Interviewer: A phenylalanine sits where a loop runs into a helix on our target, an ELMO domain-containing protein from asterids, with hydrophobic helical surface beside it. Here is the target sequence: MGWQGSDPSTDFRGGGYVSLENLIFFAKFYLDAFQSLLHKRDGSRAEWEYPFAVAGINLSFMLVQMLDLQSGKPTTMAGIRFLEFLSEDEMAFDNLYCVAFRLMDAQWLAKRASYMEFNDVLKSTRTQLERELALEDVFSVRDLPAYNLLKR

The starting design is a 67-residue minibinder: HRRRRRREEREERLRELILELLETAIEYDFAQFEYRAASGAERPAIRARLERLERREDELLEEIKAQ

Co-folded model of the target and the binder:
């Protein structure tokens, strides 16, 4: 269970309310991309699809860990670059969440993944996001190559 | 004052519609899981539920777009 919101500085520990707010933002600002994830009609799909809610929760946890947000002073490249994005865009986390969800779905399709491969796809998604965050010509979430997936 | 109130009411309705859409999407995922685990005799009823949930999702999406 465990959906909780409390002090803003601690919300990143749980992931429950963070995931819900991430999904509300997603539907509000990127409705077409959100709709494509609901119906999962993009491309050719394997027999099994990942559960929508499990993906949503795990992506929030993955991002919080990847960006080292709970420490307040990240030492990784991804966390440092994200704080720079956040200084210019108060919605940087929500935008990155939407990118991450679409990227995970694209990688699920590309691998023709099944139920047993969910964690492998999540790890692959994290690796790709870390790579993109390190690119020299990326200065905001909108500059990420994977951001183009929200346009579809 | 009325403009601020009306904007707040629209945003509240939008959030409520999105929450219902999320709930419907979660129910759809559970129904798909049930369908795979079901016997052939059980599947027509679950398929009918999946179809109702798809229609509800489409209705909610249309209402959200109208906001």

How do the two meet?

Designer: All structures and binding changes here are computed, with none measured. That phenylalanine is the target's F52. The binder's first helix runs along target I24, L23 and F34 toward it, while the second helix covers target L31 and Q35. Every swap is in the binder, and each candidate is compared with the working design, the best so far.

Interviewer: Is R15N with D29F harmful or helpful?

Designer: Very harmful, the prediction says. In the binder's first helix, R15 forms a salt bridge with target E21, while D29 rests against target P51 and F52 and hydrogen-bonds to the F52 backbone. With both replaced, no reliable bound arrangement emerges. Either loss could be responsible.

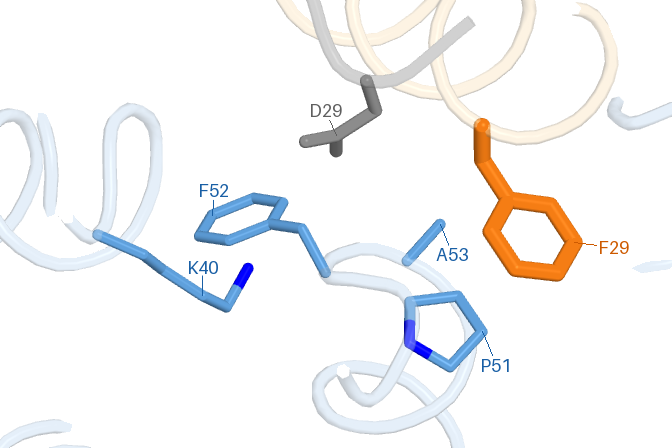
D29F near target K40, P51, F52 and A53, with the old side chain gray, the new one orange and target residues blue. These views use one predicted model apiece and draw its polar contacts as dashes; only those that persist from model to model count as bonds in the text.

Interviewer: Would you expect D58Q to loosen the binder's hold?

Designer: No, the predicted hold is about the same. On the second helix, the aspartate only grazes target H39, and the glutamine only grazes target Q35. Neither appears to contribute much here, so D58 stays.

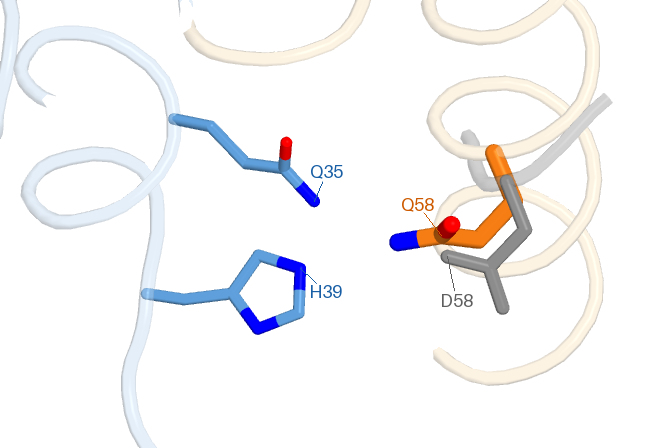
D58Q beside target Q35 and H39.

Interviewer: Tell me whether L19I leaves binding better or worse.

Designer: Better, as modelled, and I19 enters the working design. The leucine, on the first helix, touches target L20 and I24, whereas the isoleucine keeps only I24. Both suit a hydrophobic surface, and the contacts don't explain the gain.

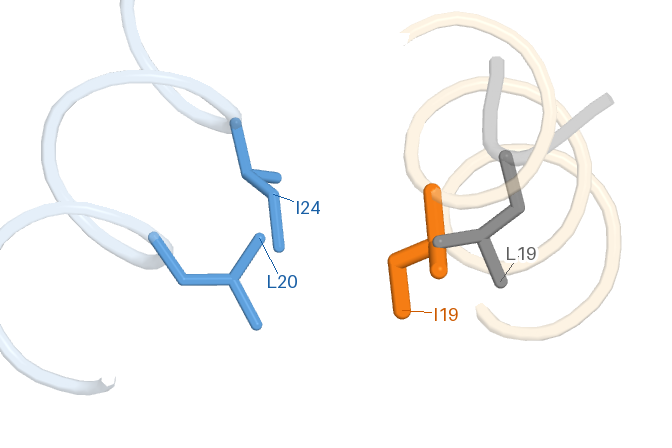
L19I beside target L20 and I24.

Interviewer: Does binding survive F33L intact?

Designer: Yes, it is predicted to stay about level. This first-helix phenylalanine has no lasting contact with the target, and leucine merely brushes target P51. The ring seems dispensable, but with nothing gained, F33 remains.

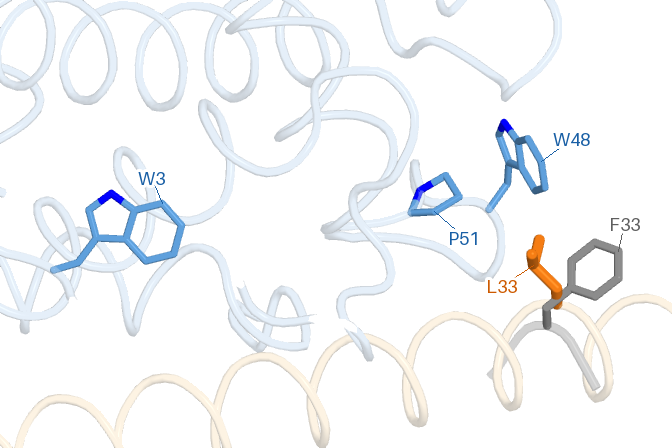
F33L near target W3, W48 and P51.

Interviewer: Is binding gained or reduced with F30N and L61Q?

Designer: Sharply reduced, by the prediction. Binder F30, on the first helix, lies against target W3, and asparagine gives that up. On the second helix, L61 covers target L31 and Q35, but glutamine retains only Q35. Binder R15 also loses target I24, and binder I26 loses target A53. Making two hydrophobic contacts polar probably costs burial, though their shares can't be separated.

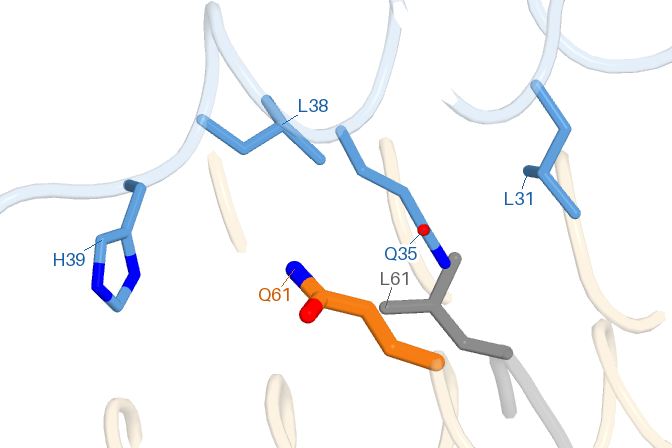
L61Q beside target L31, Q35, L38 and H39.

Interviewer: Does D29L alone improve binding, or is it a liability?

Designer: It's a serious predicted liability, and the binder has no convincing placement. Leucine is close to aspartate in size, but its side chain cannot accept a hydrogen bond from the target's F52 backbone. I infer that this spot needs a polar partner, despite the hydrophobic P51 and F52 side chains around it.

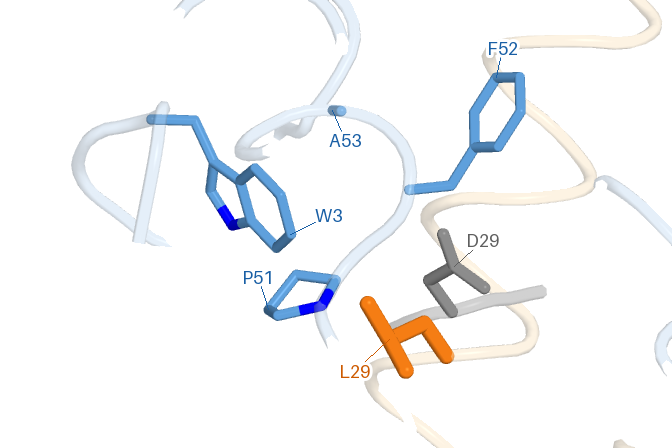
D29L near target W3, P51, F52 and A53.

Interviewer: Is A25I harmful or helpful?

Designer: Helpful, apparently, with stronger predicted binding, so we keep it. In the working design, this first-helix alanine hardly reaches target L38. Isoleucine nestles against target F34, L38 and F52 together, probably filling hydrophobic space that a methyl group leaves empty. Binder E54 and E57 also gain contact with target H39, while binder L21 and L22 give up target L38 and F52, respectively.

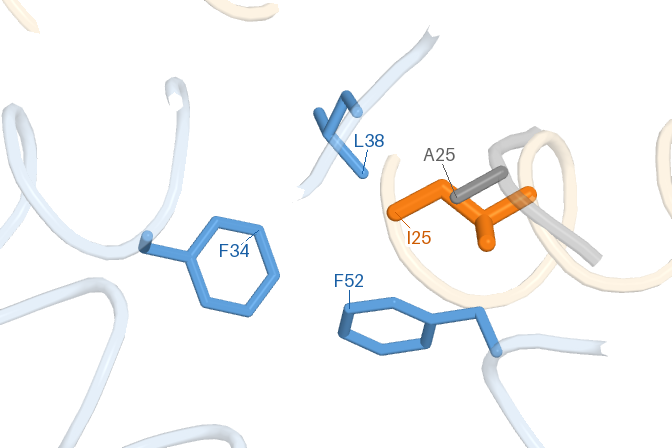
A25I among target F34, L38 and F52.

Interviewer: Would you expect L22G with F30V to loosen the hold?

Designer: Yes, drastically, and the prediction finds no dependable way to dock the binder. Its L22 sits against target L23 and F34, and its F30 now touches target M1. Glycine removes a central side chain and tends to destabilize helices, which makes it a plausible culprit, but the valine may contribute too.

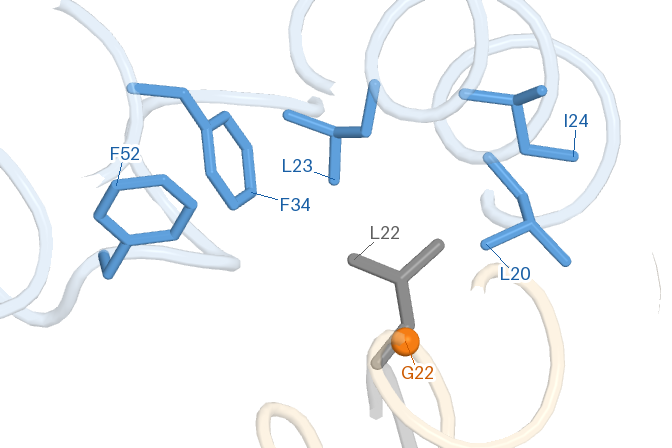
L22G near target L20, L23, I24, F34 and F52.

Interviewer: Tell me whether I26V binds better or worse than the working design.

Designer: Neither; predicted binding looks about equal. The first-helix isoleucine contacts target W3 and A53, while the shorter valine just skims target D11 and A53. Binder E57 also loses its hydrogen bond and packing with target H39. Those contacts seem to carry little weight, and I26 stays.

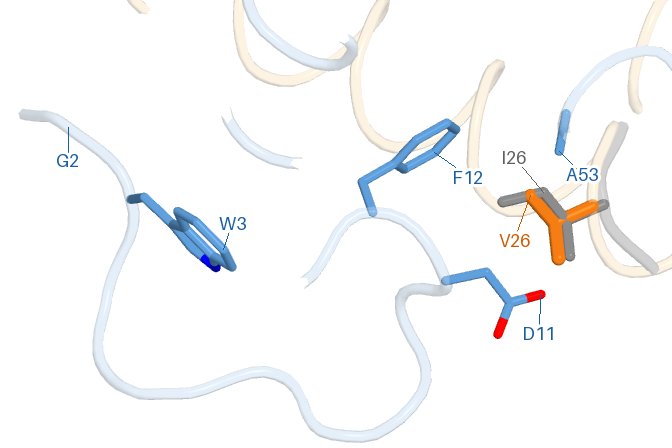
I26V near target W3, D11, F12 and A53.

Interviewer: Does binding survive D29V intact?

Designer: No, it is predicted to weaken severely, leaving no trustworthy complex. The aspartate now hydrogen-bonds to the backbone of both target F52 and A53. Valine, like leucine, offers those groups no partner, so a smaller hydrophobic side chain appears to have the same problem.

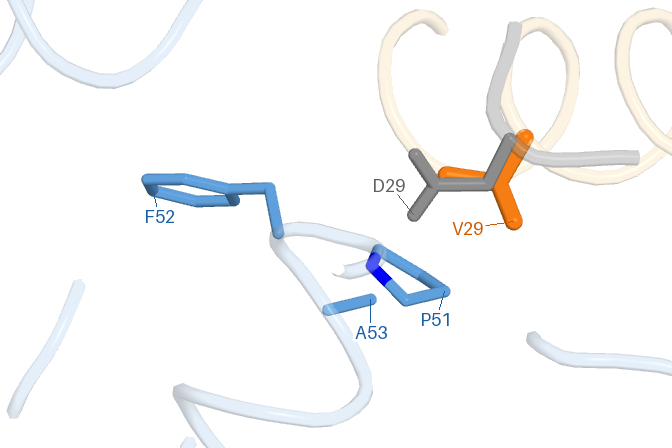
D29V beside target P51, F52 and A53.

Interviewer: Is binding gained or reduced with Q32M?

Designer: Neither; the modelled binding is essentially unchanged. The binder's first-helix glutamine has only a glancing contact with target A46, and methionine finds nothing steady. Binder E54 and E57 lose their contacts with target H39, again at no evident cost. We keep the glutamine.

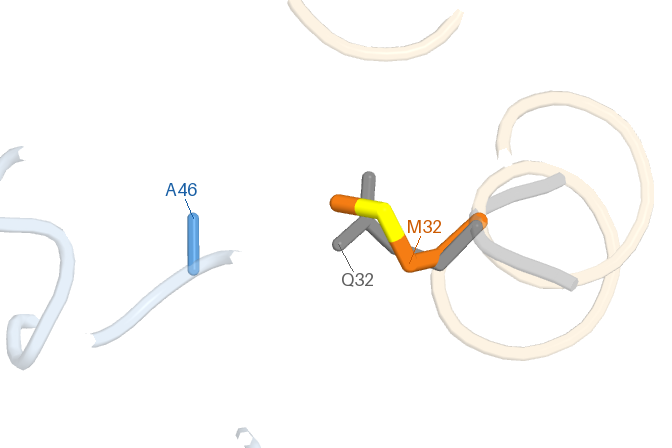
Q32M near target A46.

Interviewer: Does L21A with D29L improve binding, or is it a liability?

Designer: It's a major liability in the prediction, with no credible binding position. Alanine shortens the binder's L21, which leans on target F34, and leucine removes D29's bonds to the target backbone. D29L alone has a similar effect in an earlier design, so this says little about position 21.

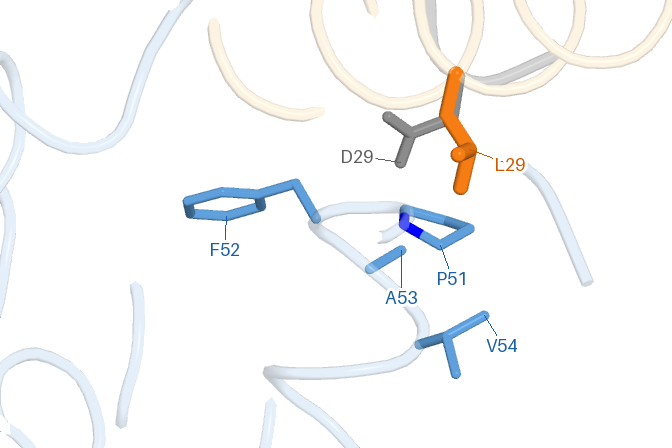
D29L near target P51, F52, A53 and V54, with the variant laid onto the earlier design's pose.

Interviewer: Is I18W harmful or helpful?

Designer: Strongly harmful to predicted binding. The first-helix isoleucine fits against target I24, A27 and K28. Tryptophan keeps the first two, but the binder shifts. Its L14 leaves target K28, its I19 leaves target I24, and its R15 loses the salt bridge to target E21. Binder E57 picks up target L38, yet the large ring seems to pry the neighboring contacts apart.

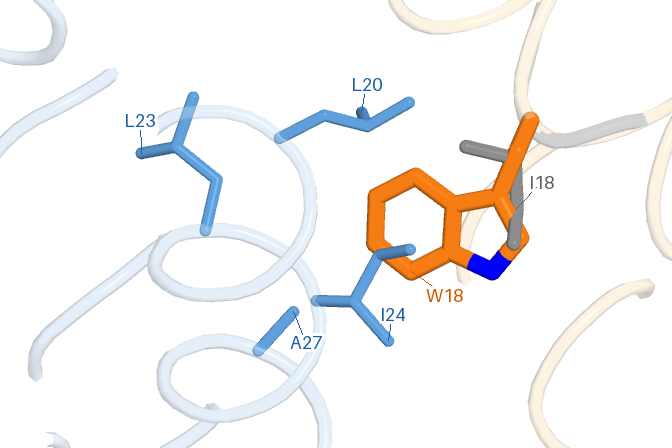
I18W near target L20, L23, I24 and A27, with the old binder laid onto the new pose.

Interviewer: Would you expect L22W to loosen the hold?

Designer: Yes, the computed hold is far looser. Leucine touches target L23 and F34; tryptophan keeps L23 and reaches target L20 and A53, but misses F34. Binder I26 loses target A53, and binder E54 and E57 lose contacts with target H39. The ring probably fits poorly where leucine sits, even though it finds new neighbors.

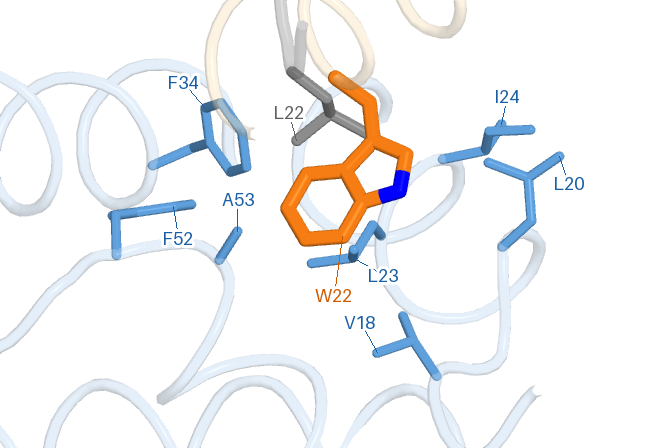
L22W among target L20, L23, F34, F52 and A53.

Interviewer: Tell me whether Y28I with E54D leaves binding better or worse.

Designer: Neither; the prediction is about even, so both are set aside. At binder position 28, on the first helix, tyrosine lies against target H39 and isoleucine against target R45. At position 54, on the second, glutamate touches H39 and pairs with target R41, while aspartate pairs with R45. Binder E57 trades its H39 packing for target L38. This edge seems to offer interchangeable partners, though the two swaps might offset each other.

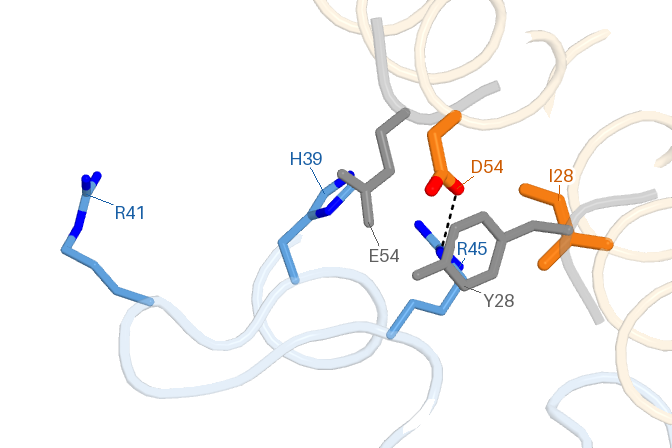
E54D and Y28I beside target H39, R41 and R45.

Interviewer: Does binding survive L61F with K65R intact?

Designer: Yes, and it is predicted to improve, so both join the working design. On the second helix, L61 by now contacts only target Q35, whereas phenylalanine spans target L31, F34, Q35 and L38. Arginine preserves the lysine's contact with L31 and hydrogen bond to Q35, and adds a salt bridge to target D32. Elsewhere, binder Y28 and E57 engage target R45, while contacts with target H39 and D29's bond to target A53 drop away. Broader hydrophobic coverage and the new charge pair could both help, and neither swap can take sole credit.

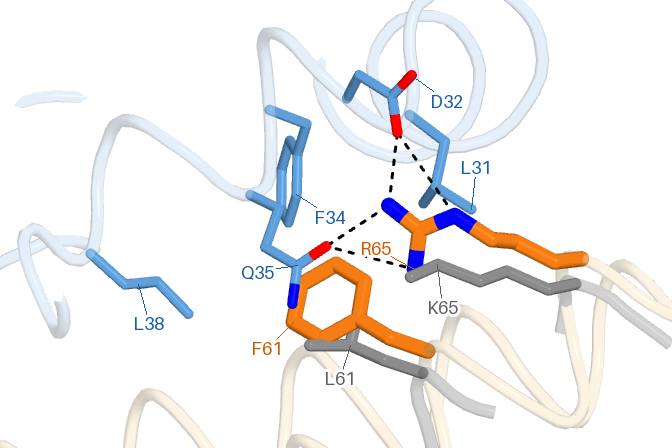
L61F and K65R beside target L31, D32, F34, Q35 and L38.

Interviewer: Is binding gained or reduced with I19L?

Designer: Neither; it's about unchanged in the prediction. Returning to leucine restores the contact with target L20 alongside I24. Isoleucine's earlier advantage doesn't show in this setting, so I wouldn't read it as a general preference. I19 stays.

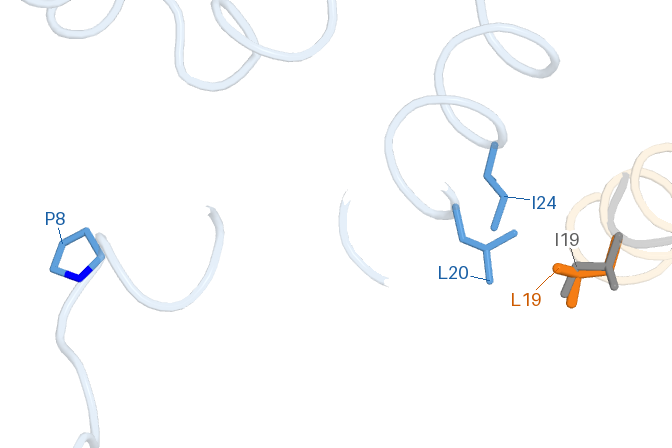
I19L near target P8, L20 and I24.

Interviewer: Does F61Q improve binding, or is it a liability?

Designer: It's a large predicted liability. Glutamine hydrogen-bonds to target Q35 and still touches L38, but abandons L31 and F34. Binder I25 also loses target F34, and binder Y28 and E57 lose target R45. Binder E57 pairs with target R41 instead, and D29 regains its bond to target A53. These polar gains apparently can't replace a ring covering the hydrophobic patch.

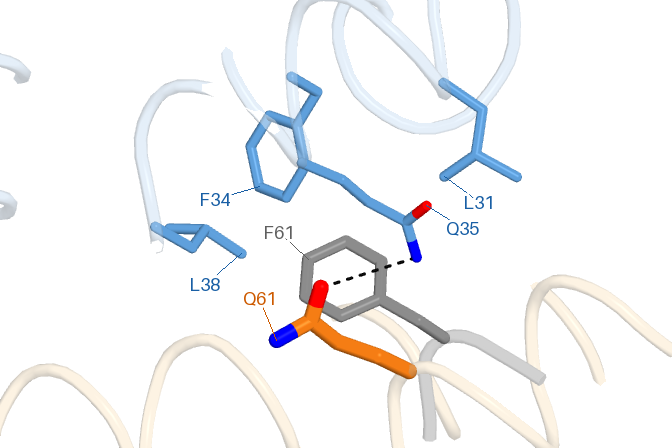
F61Q beside target L31, F34, Q35 and L38.

Interviewer: Is E23G harmful or helpful?

Designer: Neither, apparently, as predicted binding holds steady. At this first-helix position, neither glutamate nor glycine makes a persistent contact with the target. That probably explains the tolerance, and the binder keeps E23.

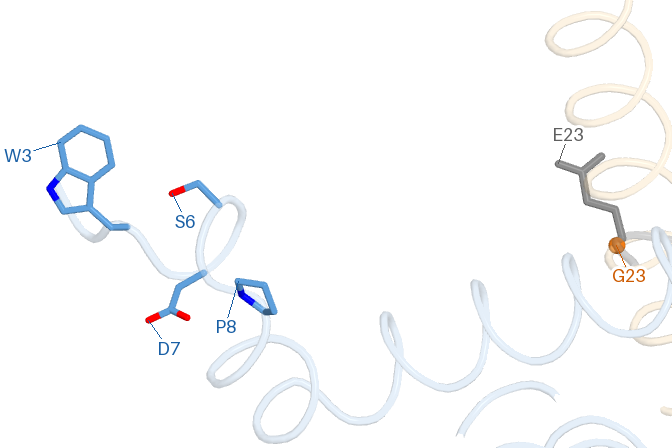
E23G near target W3, S6, D7 and P8.

Interviewer: Which design comes out best overall?

Designer: The one carrying L19I, A25I, L61F and K65R, which is predicted to bind far better than the start and has a confidently modelled interface. Its sequence is: HRRRRRREEREERLRELIIELLETIIEYDFAQFEYRAASGAERPAIRARLERLERREDELFEEIRAQ

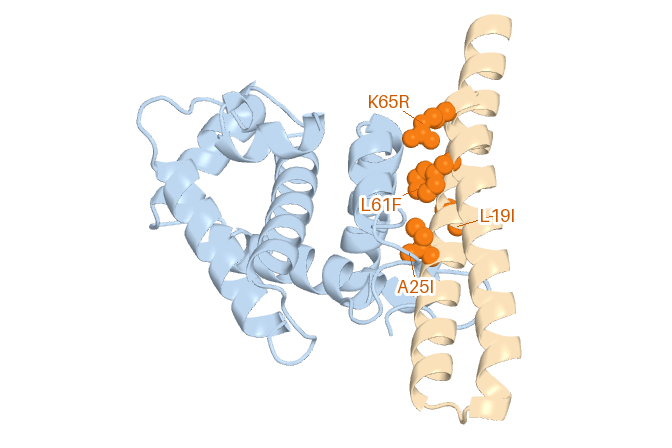
The final complex, with the target pale blue, the binder pale orange and side chains that differ from the start as orange spheres.

Interviewer: What does this target want from a binder?

Designer: The predictions favor well-fitted hydrophobic side chains along the middle. That means isoleucine at binder position 18 against target I24, A27 and K28, leucine at 22 against target L23 and F34, isoleucine at 25 against target F34, L38 and F52, and phenylalanine at 61 across target L31, F34, Q35 and L38. Position 19 accepts isoleucine or leucine.

They also favor aspartate at binder position 29, which bonds to the target's F52 backbone and, in the final model, pairs with target R45. Around the rim, binder R15 meets target E21, binder R65 meets target D32, and binder E57 and D58 meet target K40, though no single swap shows that any of these pairs is essential. Binder positions 23, 26, 32, 33 and 58 tolerate the replacements tried. What the predictions say to avoid is tryptophan at 18 or 22, glutamine at 61, and a hydrophobic side chain in place of D29.